Side-chain swaps in a minibinder against a Marinomonas periplasmic heavy metal sensor

Target sequence: MTTLNAKRYKKSALALVAAAAVTMASTSFAAGSAQAPVKSMDPYSEQALDRMAAELKLDAITKKKAGKLFAEAREDRQDVIEDLQELRKPMMQLNPVDKDYVDQVADLSEKRSDLMQTLEVQQAKTTHEFYALLTPQQVQLMQDRRK

Starting binder, 94 residues: KTREEYFLEDFEKGLREIIEASGEPVSEELLEAFDRAKEDAKDVADAKAAGDSSALSSSLSSLSSSISSFVSSYDNGFEYKIMMMQGVLFYVYF

This is the structural model for those sequences.
Amino acid sequence: MTTLNAKRYKKSALALVAAAAVTMASTSFAAGSAQAPVKSMDPYSEQALDRMAAELKLDAITKKKAGKLFAEAREDRQDVIEDLQELRKPMMQLNPVDKDYVDQVADLSEKRSDLMQTLEVQQAKTTHEFYALLTPQQVQLMQDRRK
Amino acid sequence: KTREEYFLEDFEKGLREIIEASGEPVSEELLEAFDRAKEDAKDVADAKAAGDSSALSSSLSSLSSSISSFVSSYDNGFEYKIMMMQGVLFYVYF
């Protein structure tokens, strides 16, 4: 579960704002997919950005650009998580007595591995673009905190 | 407040956010897993502060396992683990 499904369900929720109130009340899609309940541990949260901006002394323009970057990162991550979630049912439905079982495991495992790789690449891209917003002094501060 | 103090507070808050999002009753088993995950997060923070790469590697592995145990009963458990571990790795390496 990932990108397609977040885009599809988010647009459905946005396009059906009046109907979405009823849908969100009755479906796990809105609760489980569209919202990241682990906000306090999200490196791309508004709280994380506020702390980073204070620590690095980001000016208002740079902080706003980073905020947009982080919001895009959250959306992209959500899309991959939704694609990973869609693999859950097929994975659970595998039956070891099927003569195609090993091939089915290999196929789903490859799809899951590709999605995990996508998450890693997305994180690397967001990190690179964030560093590109920083002055050399701010980059040094980031690198010092890594020690 | 230090980065370490923020990390440990945010980590516990993340576990509580998962419990609240699930809406399920809090069993004694879940509370034990909650406490184990908190202890493992502290070990990660201690290993990072000490600059001990061997302790850091083993504590991260233990934390990954205890988060898995904590979320094991949730339908969204795998997704919750991804989110929690992103935060941990960000703290350790960024």

The site on the sensor centered on a stretch from A36 to P43, together with helical surfaces bearing nonpolar residues and several arginines. The starting binder met it mainly through helices 1 and 4. All structures here were predicted, and each effect came from comparing computed interfaces, with nothing measured. Swaps are always in the binder, and the reference is the best design at the time of each trial.

Trial 1, M83Q/L89Q, was a predicted gain for binding. On binder helix 4, M83 had rested against target A36, V38, D42 and R77. In a shifted pose, Q83 touched target V38 and I81 and hydrogen-bonded to the V38 backbone. Binder position 89 had no lasting contact before or after. The new bond may have helped, but neither swap was tested alone. Both were carried forward.

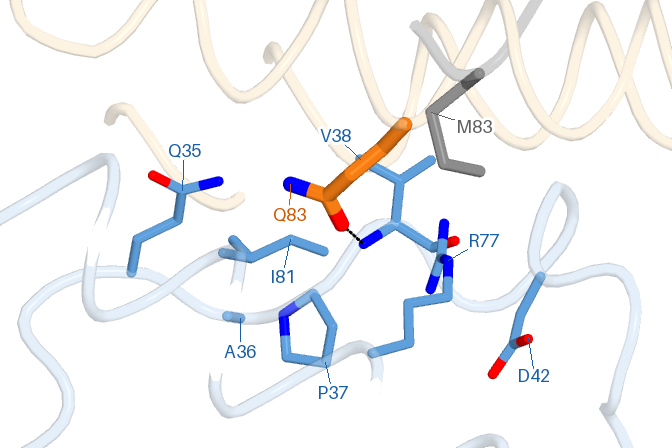
M83Q near target V38, R77 and I81, with the old side chain gray, the new one orange and target residues blue. Only one of the repeated predictions is pictured each time, with dashes for its possible hydrogen bonds; some don't hold up in repeat predictions, and the text doesn't count them.

Trial 2, D75E/Q83M, likely left complex formation about the same, and the reference stood. The restored methionine gave up the bond to target V38 but lay against A36, V38 and R77, while the backbone of binder E75 bonded to target R88. Either these changes offset each other or glutamine at 83 mattered little by itself.

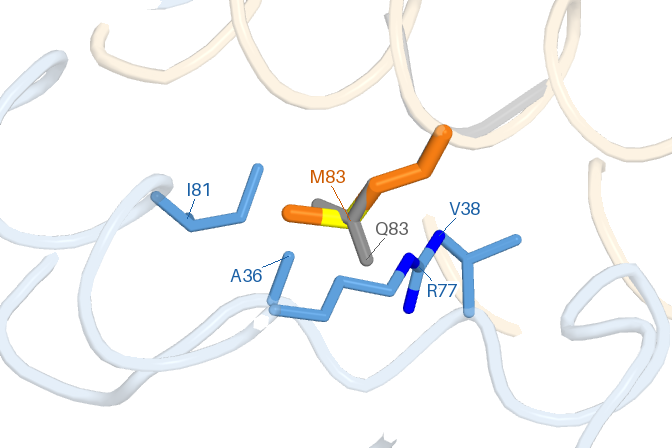
Q83M beside target A36, V38, R77 and I81.

Trial 3, F11R/F90Y, read as a large loss in predicted affinity and was dropped. Binder F11 had packed against target M41, whereas R11 bonded to the target S40 backbone. Binder Y90 kept target P43 but exchanged M52 for Y44, and binder D10 lost its hold on target S40. Both swaps added polarity at nonpolar contacts, so either could have been costly.

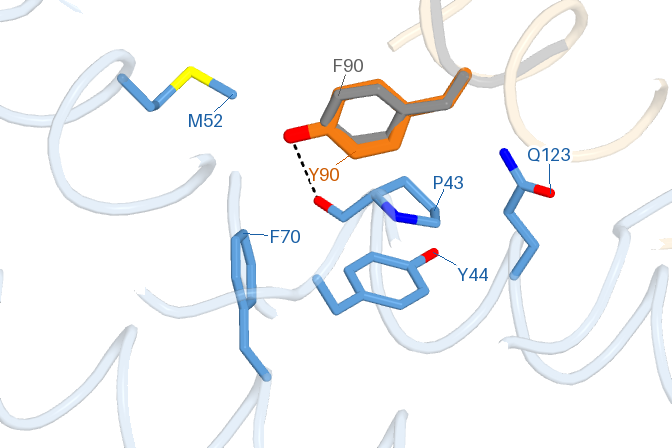
F90Y among target P43, Y44 and M52.

In trial 4, what F11Y/E28N did to modelled binding was leave it roughly as it was, so neither swap was kept. Binder Y11 lay against target M41 as phenylalanine had, suggesting that a hydroxyl was tolerable while the ring remained. Binder position 28, on helix 2, formed no stable contact in either form.

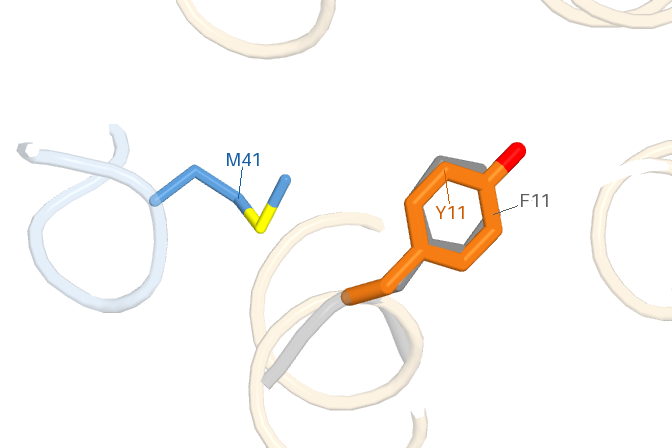
F11Y next to target M41.

Trial 5 assessed R16N/Q86N, whose predicted binding was far weaker than that of the reference. Binder R16 had touched target L16, and binder Q86 had hydrogen-bonded to target R77. Asparagine is one methylene shorter than glutamine and might not have reached R77. The variant, which was discarded, could not be placed reliably on the target, so the cause stayed uncertain.

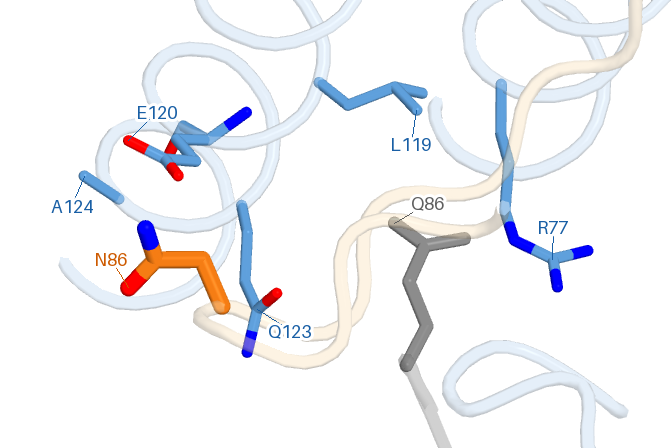
Q86N with target R77, L119 and Q123.

Following G14M/Y80Q in trial 6, computed binding was sharply reduced, and the reference stayed. The backbone of binder G14 had bonded to target S40, and binder Y80 had leaned on target V38. No dependable pose emerged. Glycine lets a helix approach its partner closely, so methionine may have obstructed that approach, though losing the tyrosine ring could also have mattered.

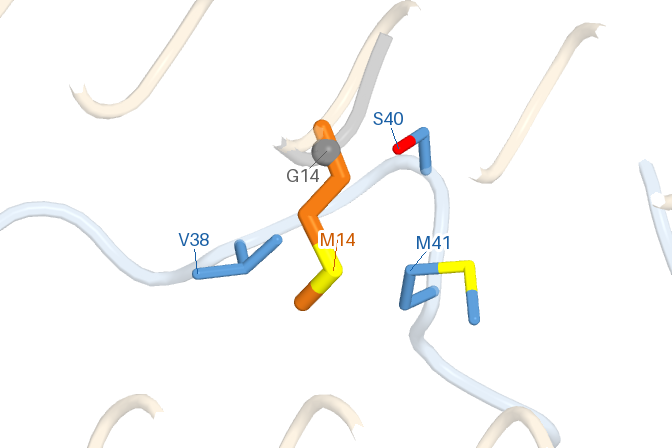
G14M beside target V38, S40 and M41.

Trial 7, Y6Q/L31Y/Q83Y, came out as a gain for predicted binding and became the reference. Binder Y83 spread across target P37, V38, R77 and I81 and hydrogen-bonded to Q78, a broad ring plausibly suiting this mixed surface. As the pose moved, binder G87 gained a backbone-to-backbone bond with target M41. Binder Q6 kept the contact with target R51, and position 31 had no steady partner. Y83 was the likeliest contributor, although it was not isolated.

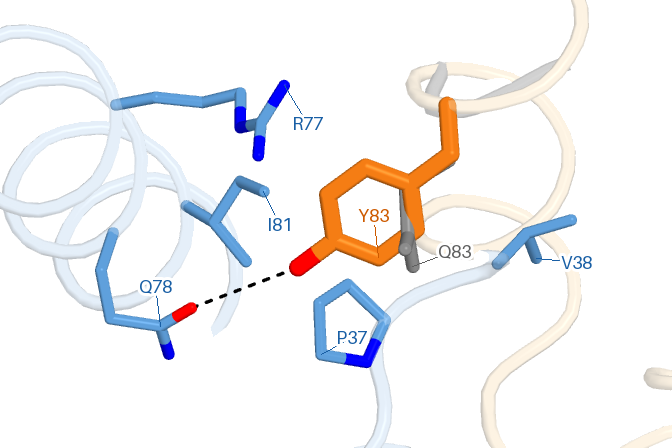
Q83Y among target P37, V38, R77, Q78 and I81.

Trial 8, F11L/Y74E/E79K, was predicted to strongly disfavor complex formation and was set aside. Binder F11 had contacted target M41, binder E79 had contacted target I81, and binder Y74 had lacked a consistent partner. Lysine may have been repelled by the arginine-rich site, or leucine may have covered M41 poorly, but there was no trustworthy pose to check.

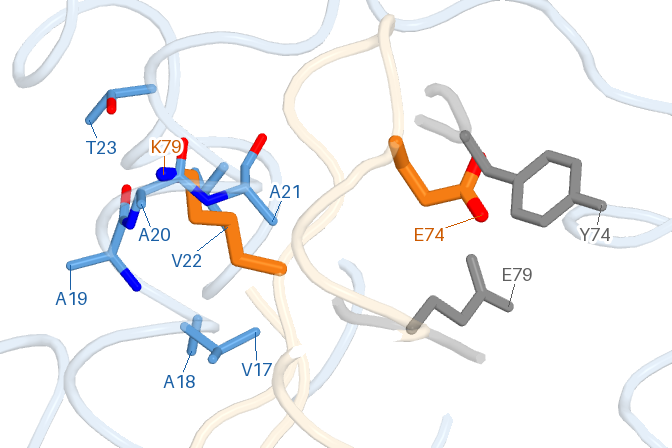
E79K and Y74E with the target stretch from V17 to T23.

The read on trial 9, S65D/Y83D, was a loss in expected affinity, and neither swap was retained. Binder D83 still touched target P37 and V38 and formed a salt bridge with R77, but it lost I81 and Q78. Binder E17 also lost a bond to target S40, while position 65 stayed without a regular contact. The new charge pair apparently could not replace the ring's packing.

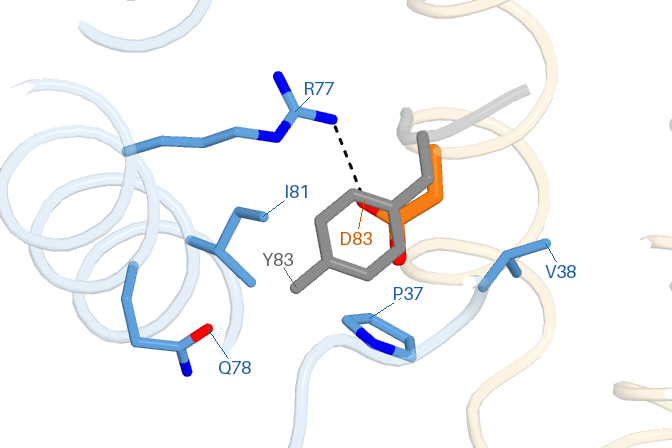
Y83D near target P37, V38, R77 and I81.

In trial 10, the modelled effect of D10H/G14R was to weaken binding greatly, so the reference held. Binder D10 had formed a salt bridge with target R51, and both original residues had bonded through their backbones to target S40. The variant found no convincing placement. Removing the acid and crowding the glycine position were both plausible causes.

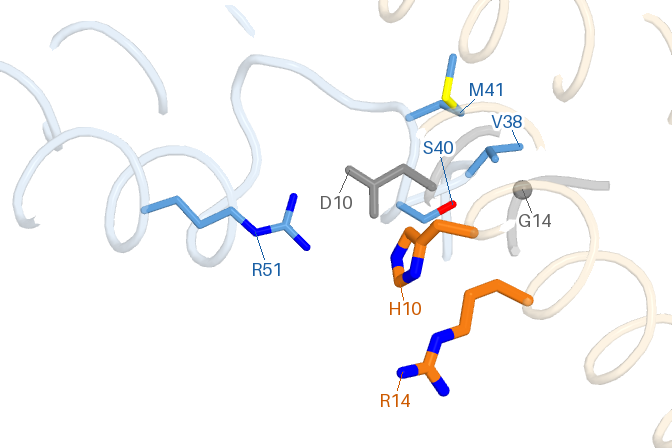
D10H and G14R with target S40, M41 and R51.

Trial 11 assessed A21N/F78E, whose computed binding was stronger than that of the reference, and both swaps were adopted. Binder F78 had rested on target V22, L84 and Q85, whereas E78 formed a salt bridge with target R112. Binder N21 only grazed target A36 and P37, where alanine had held no steady contact. The charge pair seemed the likelier explanation, though the swaps were not separated.

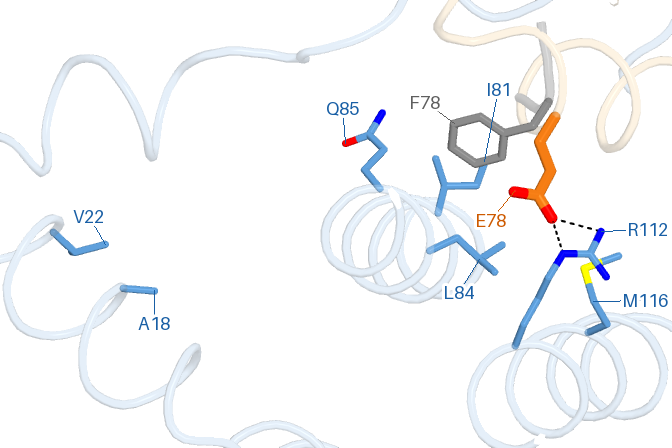
F78E among target V22, L84, Q85 and R112.

Following D10E/Y83H in trial 12, predicted binding was reduced, and the pair was dropped. Binder E10 preserved the contacts with target S40 and R51, although binder Q6 slipped off R51. Binder H83 hydrogen-bonded to target R77 and the V38 backbone but no longer reached I81. As with aspartate at 83, extra polar bonds may not have made up for reduced coverage.

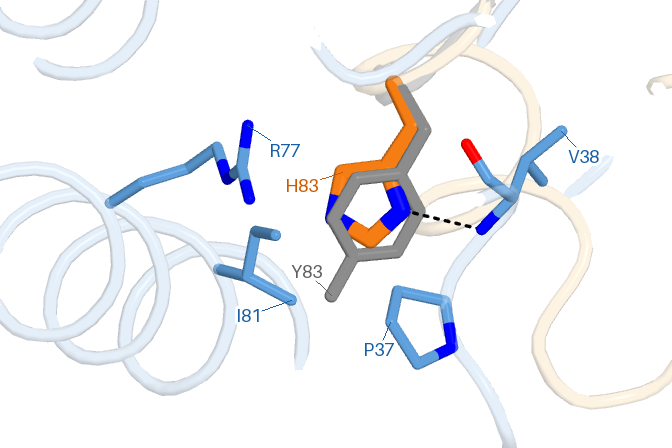
Y83H beside target P37, V38, R77 and I81.

Trial 13, R3Y/K48R, was essentially a non-event for modelled binding and was not kept. Binder Y3 stayed against target R145, removing a close pairing of positive charges but also a bond to its backbone. Binder R48 retained lysine's bond to the target R146 backbone and added some packing. These changes may have balanced out.

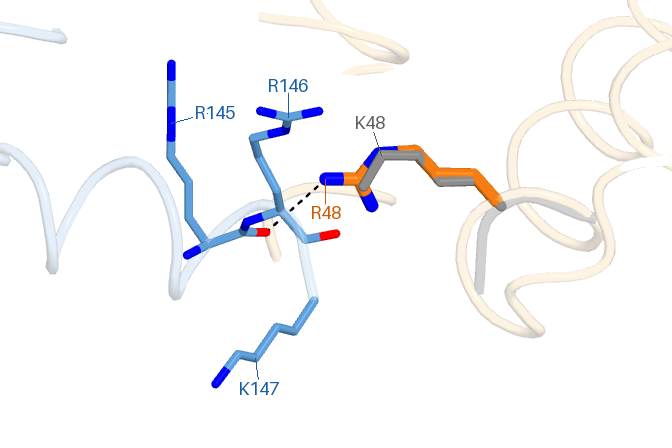
K48R near target R145, R146 and K147.

Trial 14, I18Y/F90L, likely disfavored complex formation by a wide margin and was rejected. Binder I18 had sat against target V38, but the bulkier Y18 found no stable partner. Binder L90 kept target P43 and lost M52, and the bond between binder G87 and target M41 disappeared. Both positions may have depended on side-chain shape as well as nonpolar character.

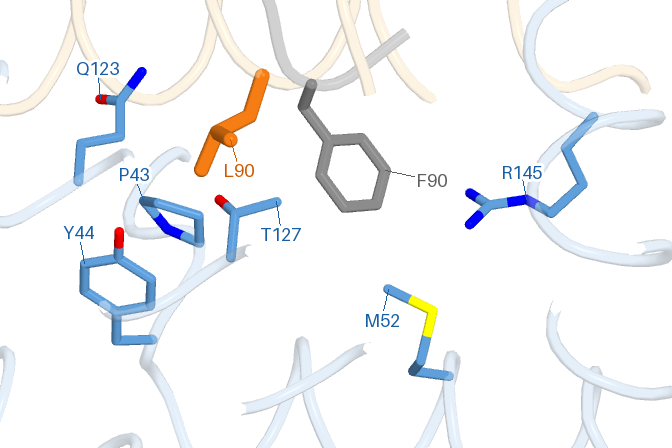
F90L among target P43, Y44 and M52.

In trial 15, what G14T/E79W did to predicted binding was weaken it severely, leaving the reference in place. Binder E79 had touched target I81 and paired with R88, a salt bridge that tryptophan cannot make. Threonine added a branched side chain where binder G14 had met target S40. Without a reliable pose, neither explanation could be confirmed.

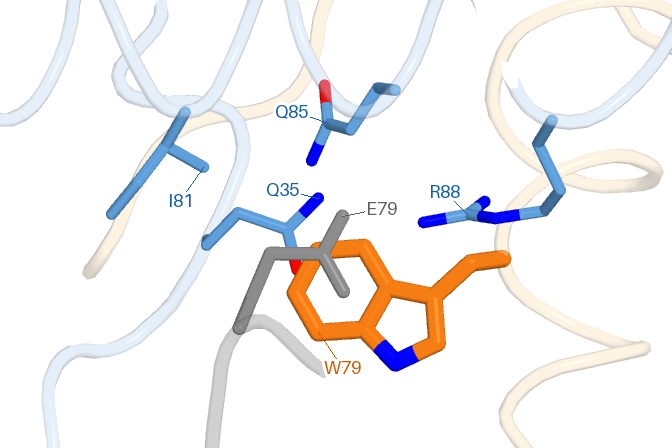
E79W with target I81, Q85 and R88.

The best design overall came from trial 11 and carried Y6Q/A21N/L31Y/F78E/M83Y/L89Q relative to the start. Its predicted binding was far better than the starting binder's, and its interface was modelled with confidence.

Final binder: KTREEQFLEDFEKGLREIIENSGEPVSEELYEAFDRAKEDAKDVADAKAAGDSSALSSSLSSLSSSISSFVSSYDNGEEYKIYMMQGVQFYVYF

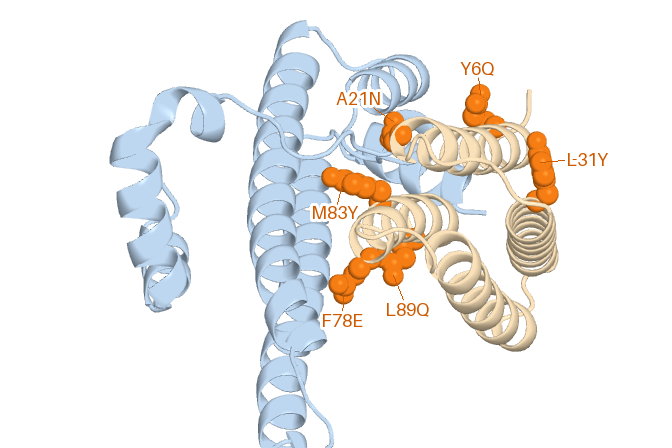
The final complex, with the target pale blue, the binder pale orange and side chains that differ from the start as orange spheres.

The predictions favored a binder that held the target's P37 to P43 stretch with helices 1 and 4. On binder helix 1, that meant an aromatic ring at 11 against target M41, isoleucine at 18 against target V38, and D10, G14 and E17 bonding around target S40. On binder helix 4, it meant tyrosine at 83 spanning target P37, V38, R77 and I81, glutamine at 86 reaching target R77, and phenylalanine at 90 touching both target P43 and M52. Acids at binder 10, 78 and 79 paired with target R51, R112 and R88, respectively.

The predictions disfavored binders with a larger residue at 14, no acid at 10 or 79, aspartate or histidine at 83, a nonaromatic residue at 11, or the replacements tried at 18, 86 and 90. Every trial combined swaps, so each of these preferences remained an inference.